Minibinder against a VapC family toxin from Acidobacteriota

An arginine sitting among phenylalanines and leucines is the most distinctive feature of this site. The target is a type II toxin-antitoxin system VapC family toxin, and the sequence below may be only one domain of it. Both the structures and the binding outcomes on this page were calculated; nothing here was measured.

Target sequence: MKFLVDTHVFLWAILTPERFTDRVRDIFLDKRVELVVSIATPWEIAIKTGIGKLKNGAVILNAFESRLASGGYSLLGLSVEHAIASGLLPRHHKDPFDRLLIAQALDLNVPILSSDDVFDRYGVARIW

Starting binder sequence: MKKLSKKEKKKEEKINQIKEKALVWFLDEFEKNKGNLSKEDLIIFLNILKIQGLLDDKEYKKFKKRIEKAKNKKEASKVLEEAIKFAEKQL

Here is the predicted structure of the unmutated complex.
Amino acid sequence: MKFLVDTHVFLWAILTPERFTDRVRDIFLDKRVELVVSIATPWEIAIKTGIGKLKNGAVILNAFESRLASGGYSLLGLSVEHAIASGLLPRHHKDPFDRLLIAQALDLNVPILSSDDVFDRYGVARIW
Amino acid sequence: MKKLSKKEKKKEEKINQIKEKALVWFLDEFEKNKGNLSKEDLIIFLNILKIQGLLDDKEYKKFKKRIEKAKNKKEASKVLEEAIKFAEKQL
Repeated sequence: MKFLVDTHVFLWAILTPERFTDRVRDIFLDKRVELVVSIATPWEIAIKTGIGKLKNGAVILNAFESRLASGGYSLLGLSVEHAIASGLLPRHHKDPFDRLLIAQALDLNVPILSSDDVFDRYGVARIW
Repeated sequence: MKKLSKKEKKKEEKINQIKEKALVWFLDEFEKNKGNLSKEDLIIFLNILKIQGLLDDKEYKKFKKRIEKAKNKKEASKVLEEAIKFAEKQL
């Protein structure tokens, strides 16, 4: 079963998994689960690192794709269809990274692991 | 140390399993570049161990000072290896 992971949940898995619910922890530890990281995540981390809001970002980003694979994650790239769909979403939410995640989750028909209820407004299945 | 309930022990075990997987994430980078990482990069790795709660503030400052005082990247890397072994004992 596939789950898309939002940027905060990805970072919390690395740094502070104490923030997870028991449900999310069980999903992360289930060997049958495929955890999917969008290209939106390293992009958002890179921006936050560049503006000084994430001091550990450089280490997290280094060799990101190969380390992601080693960690048992899969990487979801950006398609033209996802880019267009994200731009055309209803204007309930402005954050371009969240909008891309929403478009990708809807296209793939997969739930997202996120504590943010904004995904509910777009009909994305959200697990927390 | 106080006794943890069965529920609290199970939760702690799950948290530690996730943290252990996250350490593998960082160990791959460290091992690929062993001896070639800058002191700045080594201190960033050390800070991640602190954020995970695997080093307290006193331990972090002690290891950081040893990295800063190391004569070369190879010696600095050995200090981080010690910090990683210390952190692994917490799991």

That arginine is the target's Arg67, with Phe10, Phe64 and Leu68 close by. The site continues over Ile14, Leu15, Val59 and Ile60 to a second greasy patch around Pro17, Phe20 and Leu29, edged by the charged residues Glu18, Arg25 and Asp26. The starting binder, a 91-residue minibinder and the first baseline, met this surface mainly with helix 1, while helix 2 covered Leu15, Asn56 and Val59.

Trial 1. The substitution was asparagine in place of Ile48, on the binder's helix 2. Ile48 had packed against the target's Leu15, Asn56 and Val59. Judged against the baseline, the substitution was predicted to confer greatly diminished binding, so the starting design was kept. The model found no dependable placement for the variant, leaving no new contacts to read. A polar amide was probably a poor substitute for a greasy side chain beside Leu15 and Val59.

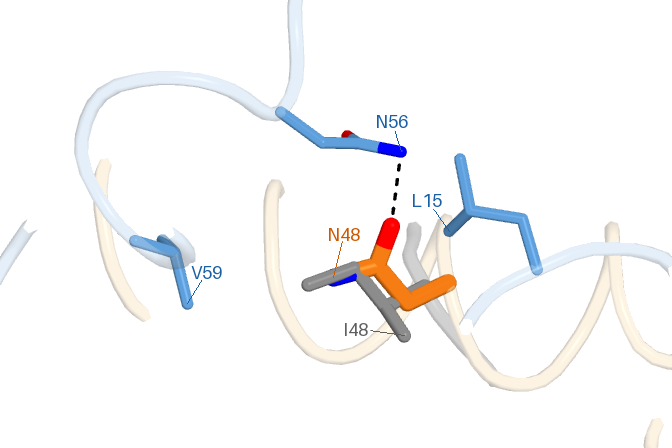
Asparagine (orange) in place of Ile48 (gray), with the target's Leu15, Asn56 and Val59 in blue. Dashes in these pictures mark polar contacts in a single prediction; only those that persist from model to model count as bonds in the text.

Trial 2. The substitution was aspartate in place of Lys21, on helix 1. The lysine side chain had hydrogen-bonded to the backbone of the target's Phe28. What was modeled here appeared to impair binding, and the baseline did not change. Asp21 made only slight contact with the target's Leu29, and the hydrogen bond was gone. The shorter side chain and reversed charge are the likely cause.

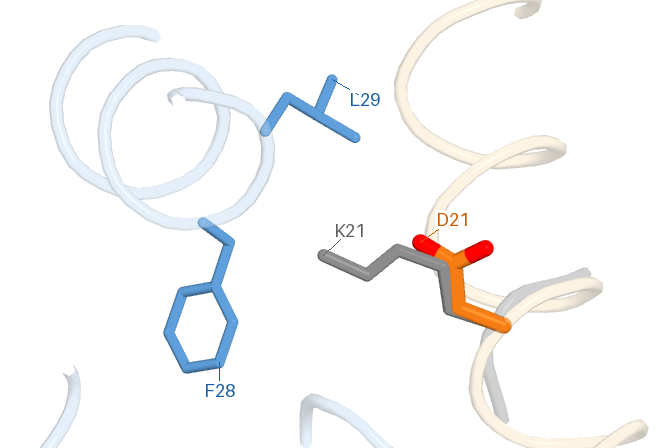
Aspartate in place of Lys21, with the target's Phe28 and Leu29.

Trial 3. The substitution was glutamate in place of Trp25, on helix 1. Trp25 had packed against the target's Phe10, Phe64, Arg67 and Leu68, and its backbone had hydrogen-bonded to Arg67. Edited this way, the binder was predicted to bind far less strongly, and the baseline stood. No trustworthy pose emerged. Most likely, a charged, non-aromatic side chain could not replace the indole among the phenylalanines and Leu68.

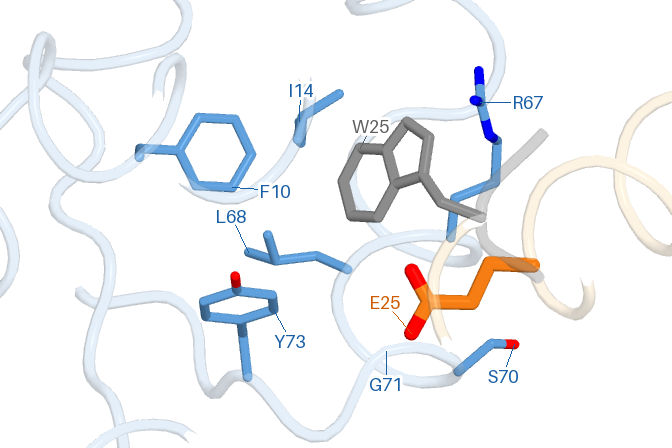
Glutamate in place of Trp25, laid onto the earlier design's pose, near the target's Phe10, Ile14, Arg67 and Leu68.

Trial 4. The substitution was methionine in place of Ile18, on helix 1. Ile18 had packed against the target's Ala13, Pro17, Phe20, Arg25, Phe28 and Leu29. The model expected binding to hold about level, and the baseline was retained. Met18 touched the same six residues, while elsewhere Phe26 gained Leu15 and Ile48 lost it. One greasy side chain had probably stood in for another of similar size.

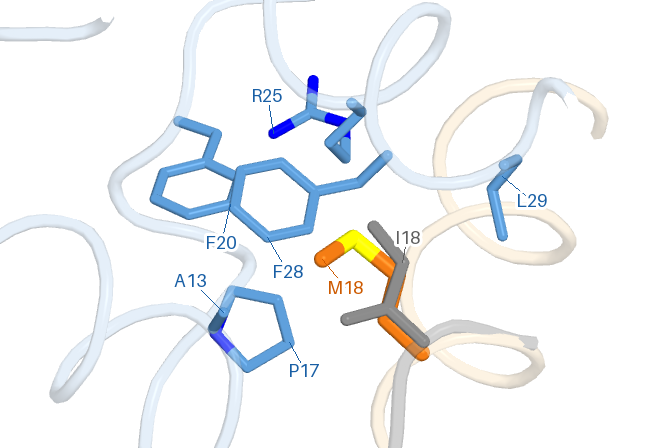
Methionine in place of Ile18, with the target's Pro17, Phe20, Arg25 and Leu29 among the residues drawn.

Trial 5. The substitution was glutamate in place of Lys19, on helix 1. Lys19 had packed against the target's Pro17 and formed a salt bridge with its Glu18. Judged against the baseline, the change was predicted to confer much weaker binding, and it was not carried forward. The variant had no reliable pose. Repulsion between the new glutamate and the target's Glu18 is a likely reason.

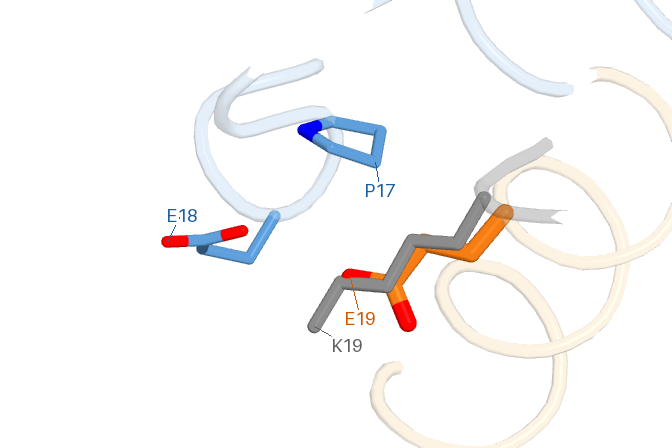
Glutamate in place of Lys19, with the target's Pro17 and Glu18.

Trial 6. The substitution was alanine in place of Val24, a helix 1 residue with no steady contact to the target. As modeled, it appeared to enhance binding, and the variant became the new baseline. Ala24 did not touch the target either. Phe26 gained packing on the target's Leu15 and Ile48 lost it, but the same exchange had accompanied methionine at position 18 without a predicted gain. The contacts therefore do not explain this result.

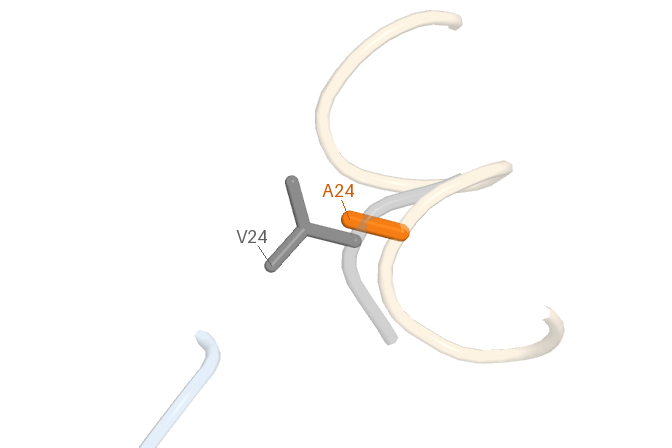
Alanine in place of Val24, with no target residue close enough to be drawn.

Trial 7. The substitution was threonine in place of Ile51, on helix 2, which had packed against the target's Leu15. With this edit the binder was predicted to bind less strongly, and the baseline from trial 6 stayed. Thr51 still reached Leu15, and Ile48 regained it. However, Trp25 lost Phe64, Phe26 lost Leu15 and Ile44 lost Asn56. A smaller, more polar side chain probably filled this greasy spot less well.

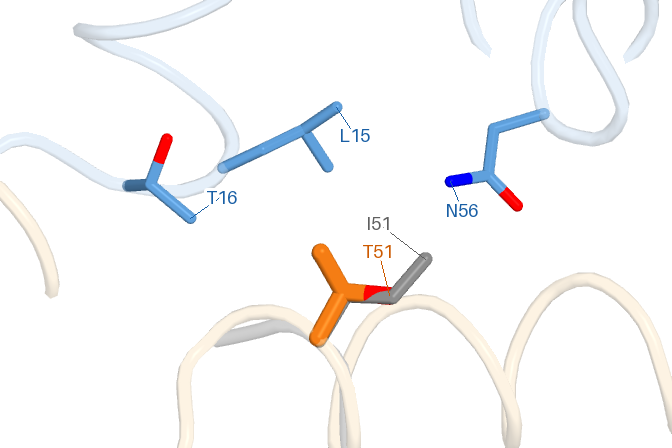
Threonine in place of Ile51, with the target's Leu15, Thr16 and Asn56.

Trial 8. The substitution was leucine in place of Ile18, which in the current baseline packed against the target's Pro17, Phe20, Arg25 and Leu29. The model expected binding to rise, and this variant became the baseline, carrying Ala24 and Leu18 together. Leu18 kept the same four contacts. Nearby, Lys14 gained Arg25, Ala22 gained Pro17, and the Trp25 side chain gained a hydrogen bond to the backbone of Ile60, while Gln17 lost Leu29 and Lys19 lost its salt bridge with Glu18. Leucine's different branching may have let the neighbors settle better.

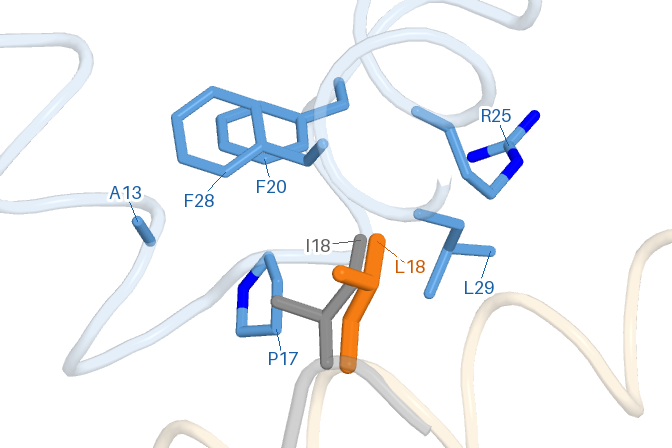
Leucine in place of Ile18, with the target's Pro17, Phe20, Arg25 and Leu29 among the residues drawn.

Trial 9. The substitution was arginine in place of Lys21, which now only grazed the target's Leu29. Judged against the baseline, it was predicted to confer no real change in binding, and the baseline was kept. The Arg21 side chain hydrogen-bonded to the backbone of the target's Phe28 and Gly71. The positive charge was preserved, which may be what mattered, since the added bonds brought no predicted benefit.

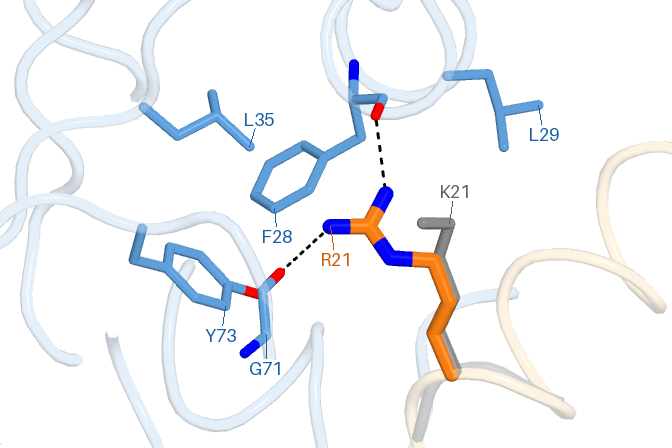
Arginine in place of Lys21, with the target's Phe28, Leu29 and Gly71 among the residues drawn.

Trial 10. The substitution was leucine in place of Gln52, on helix 2. The glutamine side chain had hydrogen-bonded to the backbone of the target's Ile14 and packed against Leu15. The modeled change appeared to impair binding, and it was set aside. Leu52 still packed against Leu15 but could not form the hydrogen bond, the probable source of the loss. Ala22 also lost Pro17, and Ile48 lost Val59.

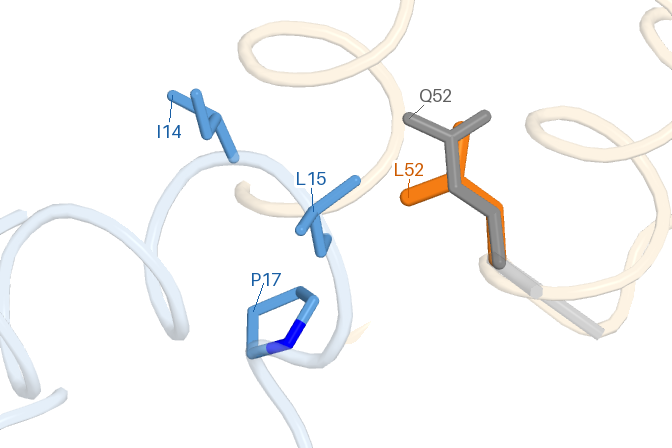
Leucine in place of Gln52, with the target's Ile14, Leu15 and Pro17.

Trial 11. The substitution was phenylalanine in place of Trp25. The tryptophan had packed against the target's Phe10, Ile14, Phe64, Arg67 and Leu68, with a side-chain hydrogen bond to the backbone of Ile60 and a backbone one to Arg67. So edited, the binder was predicted to bind about as strongly, and the baseline remained. Phe25 kept Phe10, Ile14, Arg67 and the backbone bond, but lost the rest; Glu29 newly packed against Arg67. Keeping an aromatic ring was probably enough.

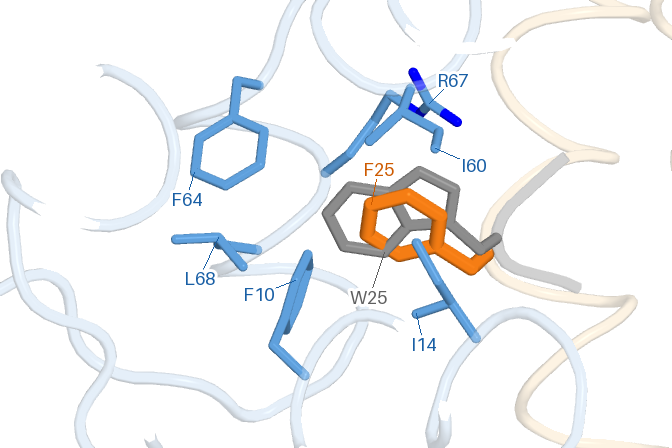
Phenylalanine in place of Trp25, with the target's Phe10, Ile14, Phe64 and Arg67 among the residues drawn.

Trial 12. The substitution was histidine in place of Phe26, on helix 1, which had packed against the target's Ile14, Leu15, Val59 and Ile60. The model expected binding to fall, and the baseline was unchanged. His26 made a side-chain hydrogen bond to the backbone of Ile14 but lost the packing. Glu29 gained Arg67, Ile48 gained Leu15, and Trp25 lost its bond to Ile60. A more polar ring probably suited this greasy pocket poorly.

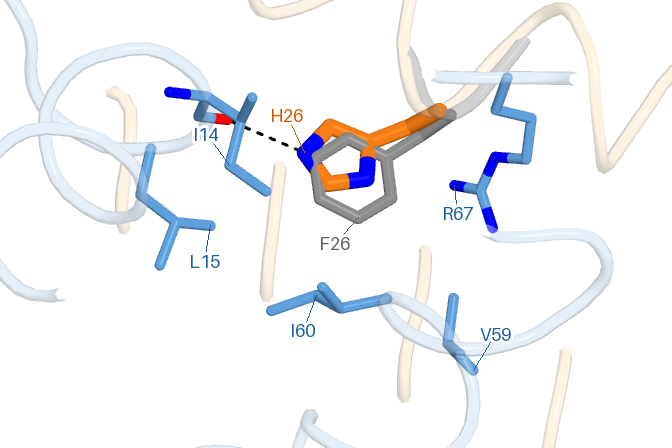
Histidine in place of Phe26, with the target's Ile14, Leu15, Val59 and Ile60 among the residues drawn.

Trial 13. The substitution was aspartate in place of Asn47, a helix 2 residue without steady target contact. Judged against the baseline, it was predicted to leave binding essentially unchanged, and it was not adopted. Asp47 came just within reach of the target's Lys55. The charges were opposite, but the contact was probably too slight to count.

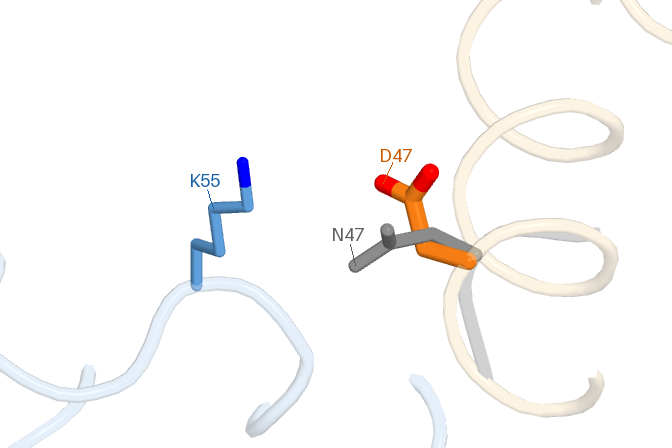
Aspartate in place of Asn47, with the target's Lys55.

Trial 14. The substitution was glutamate in place of Lys62, on helix 3, away from the target. As modeled, it appeared to leave binding all but unaffected, and the baseline held. Glu62 made no steady contact either, so even a reversed charge probably had little to act on.

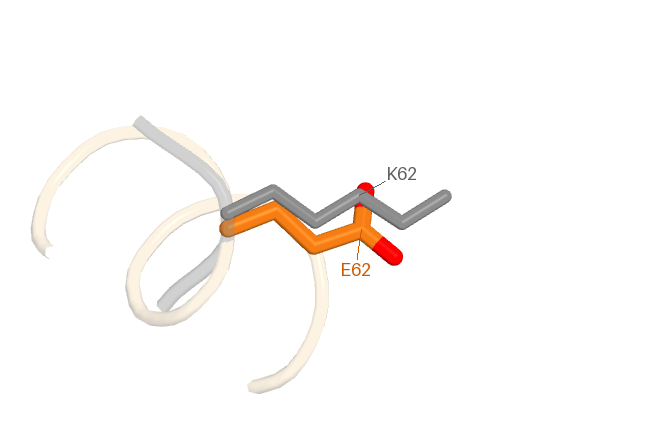
Glutamate in place of Lys62, with no target residue close enough to be drawn.

Trial 15. The substitution was threonine in place of Asp56, in a loop with no steady contact to the target. The edited binder was predicted to bind about as strongly, and the baseline was left alone. Thr56 touched nothing on the target, which fits the flat result.

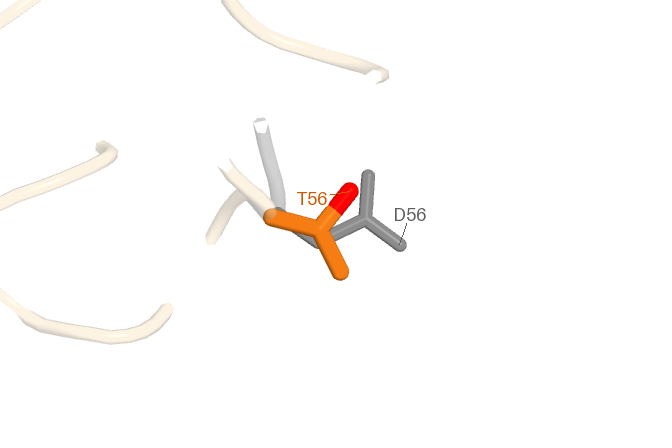
Threonine in place of Asp56, with no target residue close enough to be drawn.

Trial 16. The substitution was glutamate in place of Gln17, on helix 1, which had only brushed the target's Leu29. The model expected binding to hold roughly steady, and the baseline stayed in place. Glu17 packed against Leu29, and Lys11 gained a salt bridge with the target's Asp22. Neither brought a predicted gain, perhaps because both lay at the edge of the interface.

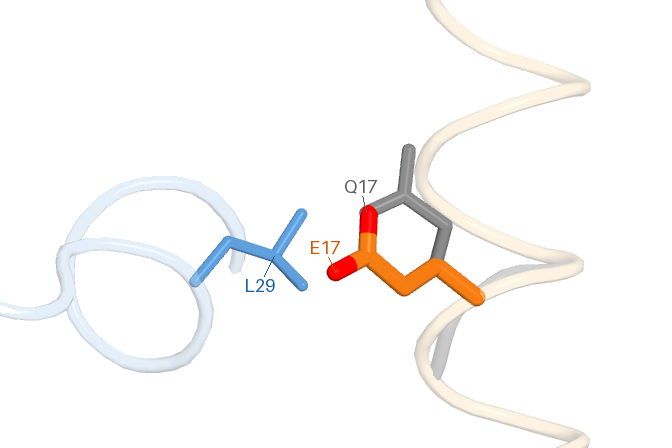
Glutamate in place of Gln17, with the target's Leu29.

Trial 17. The substitution was valine in place of Lys19, which in this baseline packed against the target's Pro17. Judged against the baseline, it was predicted to confer far weaker binding, and it was dropped. Val19 only just reached Pro17. The shorter side chain lost both reach and the positive charge near the target's Glu18, a likely reason.

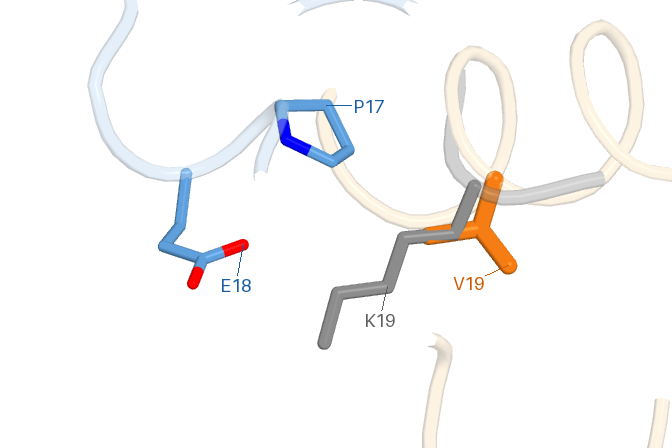
Valine in place of Lys19, with the target's Pro17 and Glu18.

Trial 18. The substitution was threonine in place of Ile48, which had packed against the target's Asn56 and Val59. As modeled, it appeared to leave binding much as it was, and the baseline was not replaced. Thr48 exchanged that packing for a hydrogen bond to Asn56, and Lys11 gained a salt bridge with Asp22. The new hydrogen bond may have offset the lost packing.

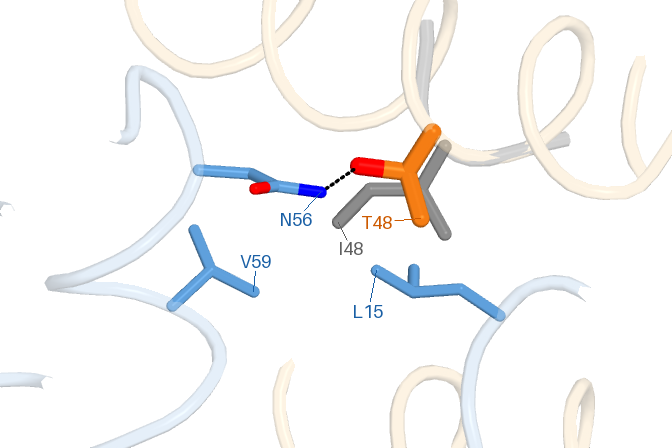
Threonine in place of Ile48, with the target's Leu15, Asn56 and Val59.

Trial 19. The substitution was proline in place of Ala22, on helix 1, which had packed against the target's Ile14 and Pro17. The edited binder was predicted to bind far less strongly, and the baseline was kept. No credible pose was found. Proline tends to disrupt helices, and this one carried most of the interface.

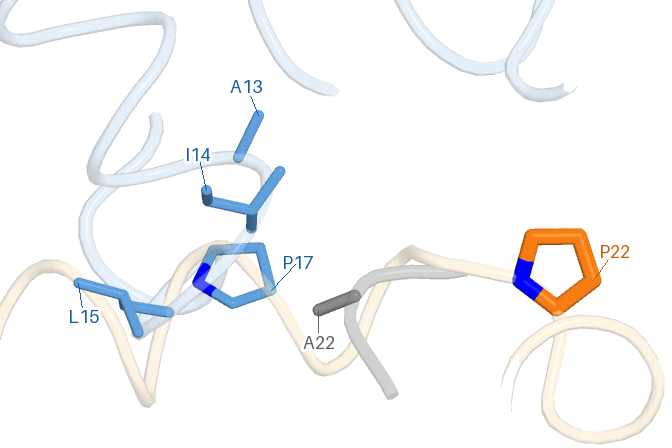
Proline in place of Ala22, laid onto the earlier design's pose, near the target's Ala13, Ile14, Leu15 and Pro17.

The overall best was the design from trial 8, with alanine at position 24 and leucine at position 18. It was predicted to bind far better than the starting design.

Final binder sequence: MKKLSKKEKKKEEKINQLKEKALAWFLDEFEKNKGNLSKEDLIIFLNILKIQGLLDDKEYKKFKKRIEKAKNKKEASKVLEEAIKFAEKQL

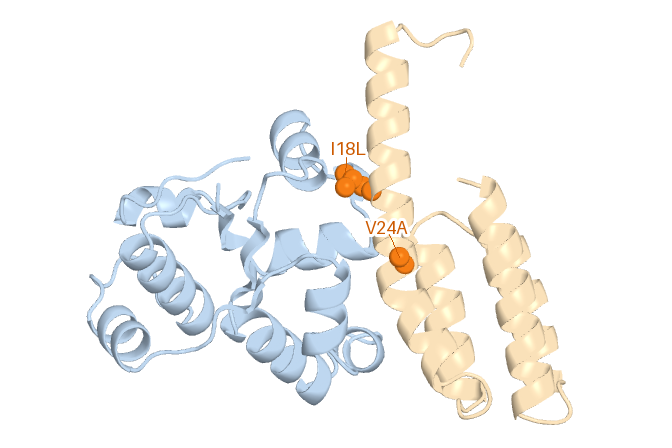
The whole final complex, with the target in pale blue, the binder in pale orange and the side chains that differ from the start as orange spheres.

What this target wants from a binder

The predictions favored a helix 1 with greasy side chains at positions 18, 25 and 26. Position 18 faced the target's Pro17, Phe20 and Leu29; leucine was favored there, and methionine roughly matched isoleucine. Position 25 needed an aromatic ring beside Phe10 and Arg67: tryptophan and phenylalanine were about equal, while glutamate did great harm. Position 26 favored phenylalanine over histidine against Ile14, Leu15, Val59 and Ile60.

Position 19 favored lysine, long and positive, beside Pro17 and Glu18; glutamate and valine were both much worse. Position 21 accepted lysine or arginine but not aspartate. Position 22 kept its small alanine, and proline is best avoided there. Alanine at position 24 was favored over valine, for reasons the contacts do not show.

On helix 2, position 51 favored isoleucine over threonine near Leu15, and position 52 favored glutamine, which could bond to the backbone of Ile14. Position 48 tolerated threonine but not asparagine, although the two were tried on different baselines. Changes at positions 17, 47, 56 and 62, at the edge of the interface or beyond it, made little predicted difference.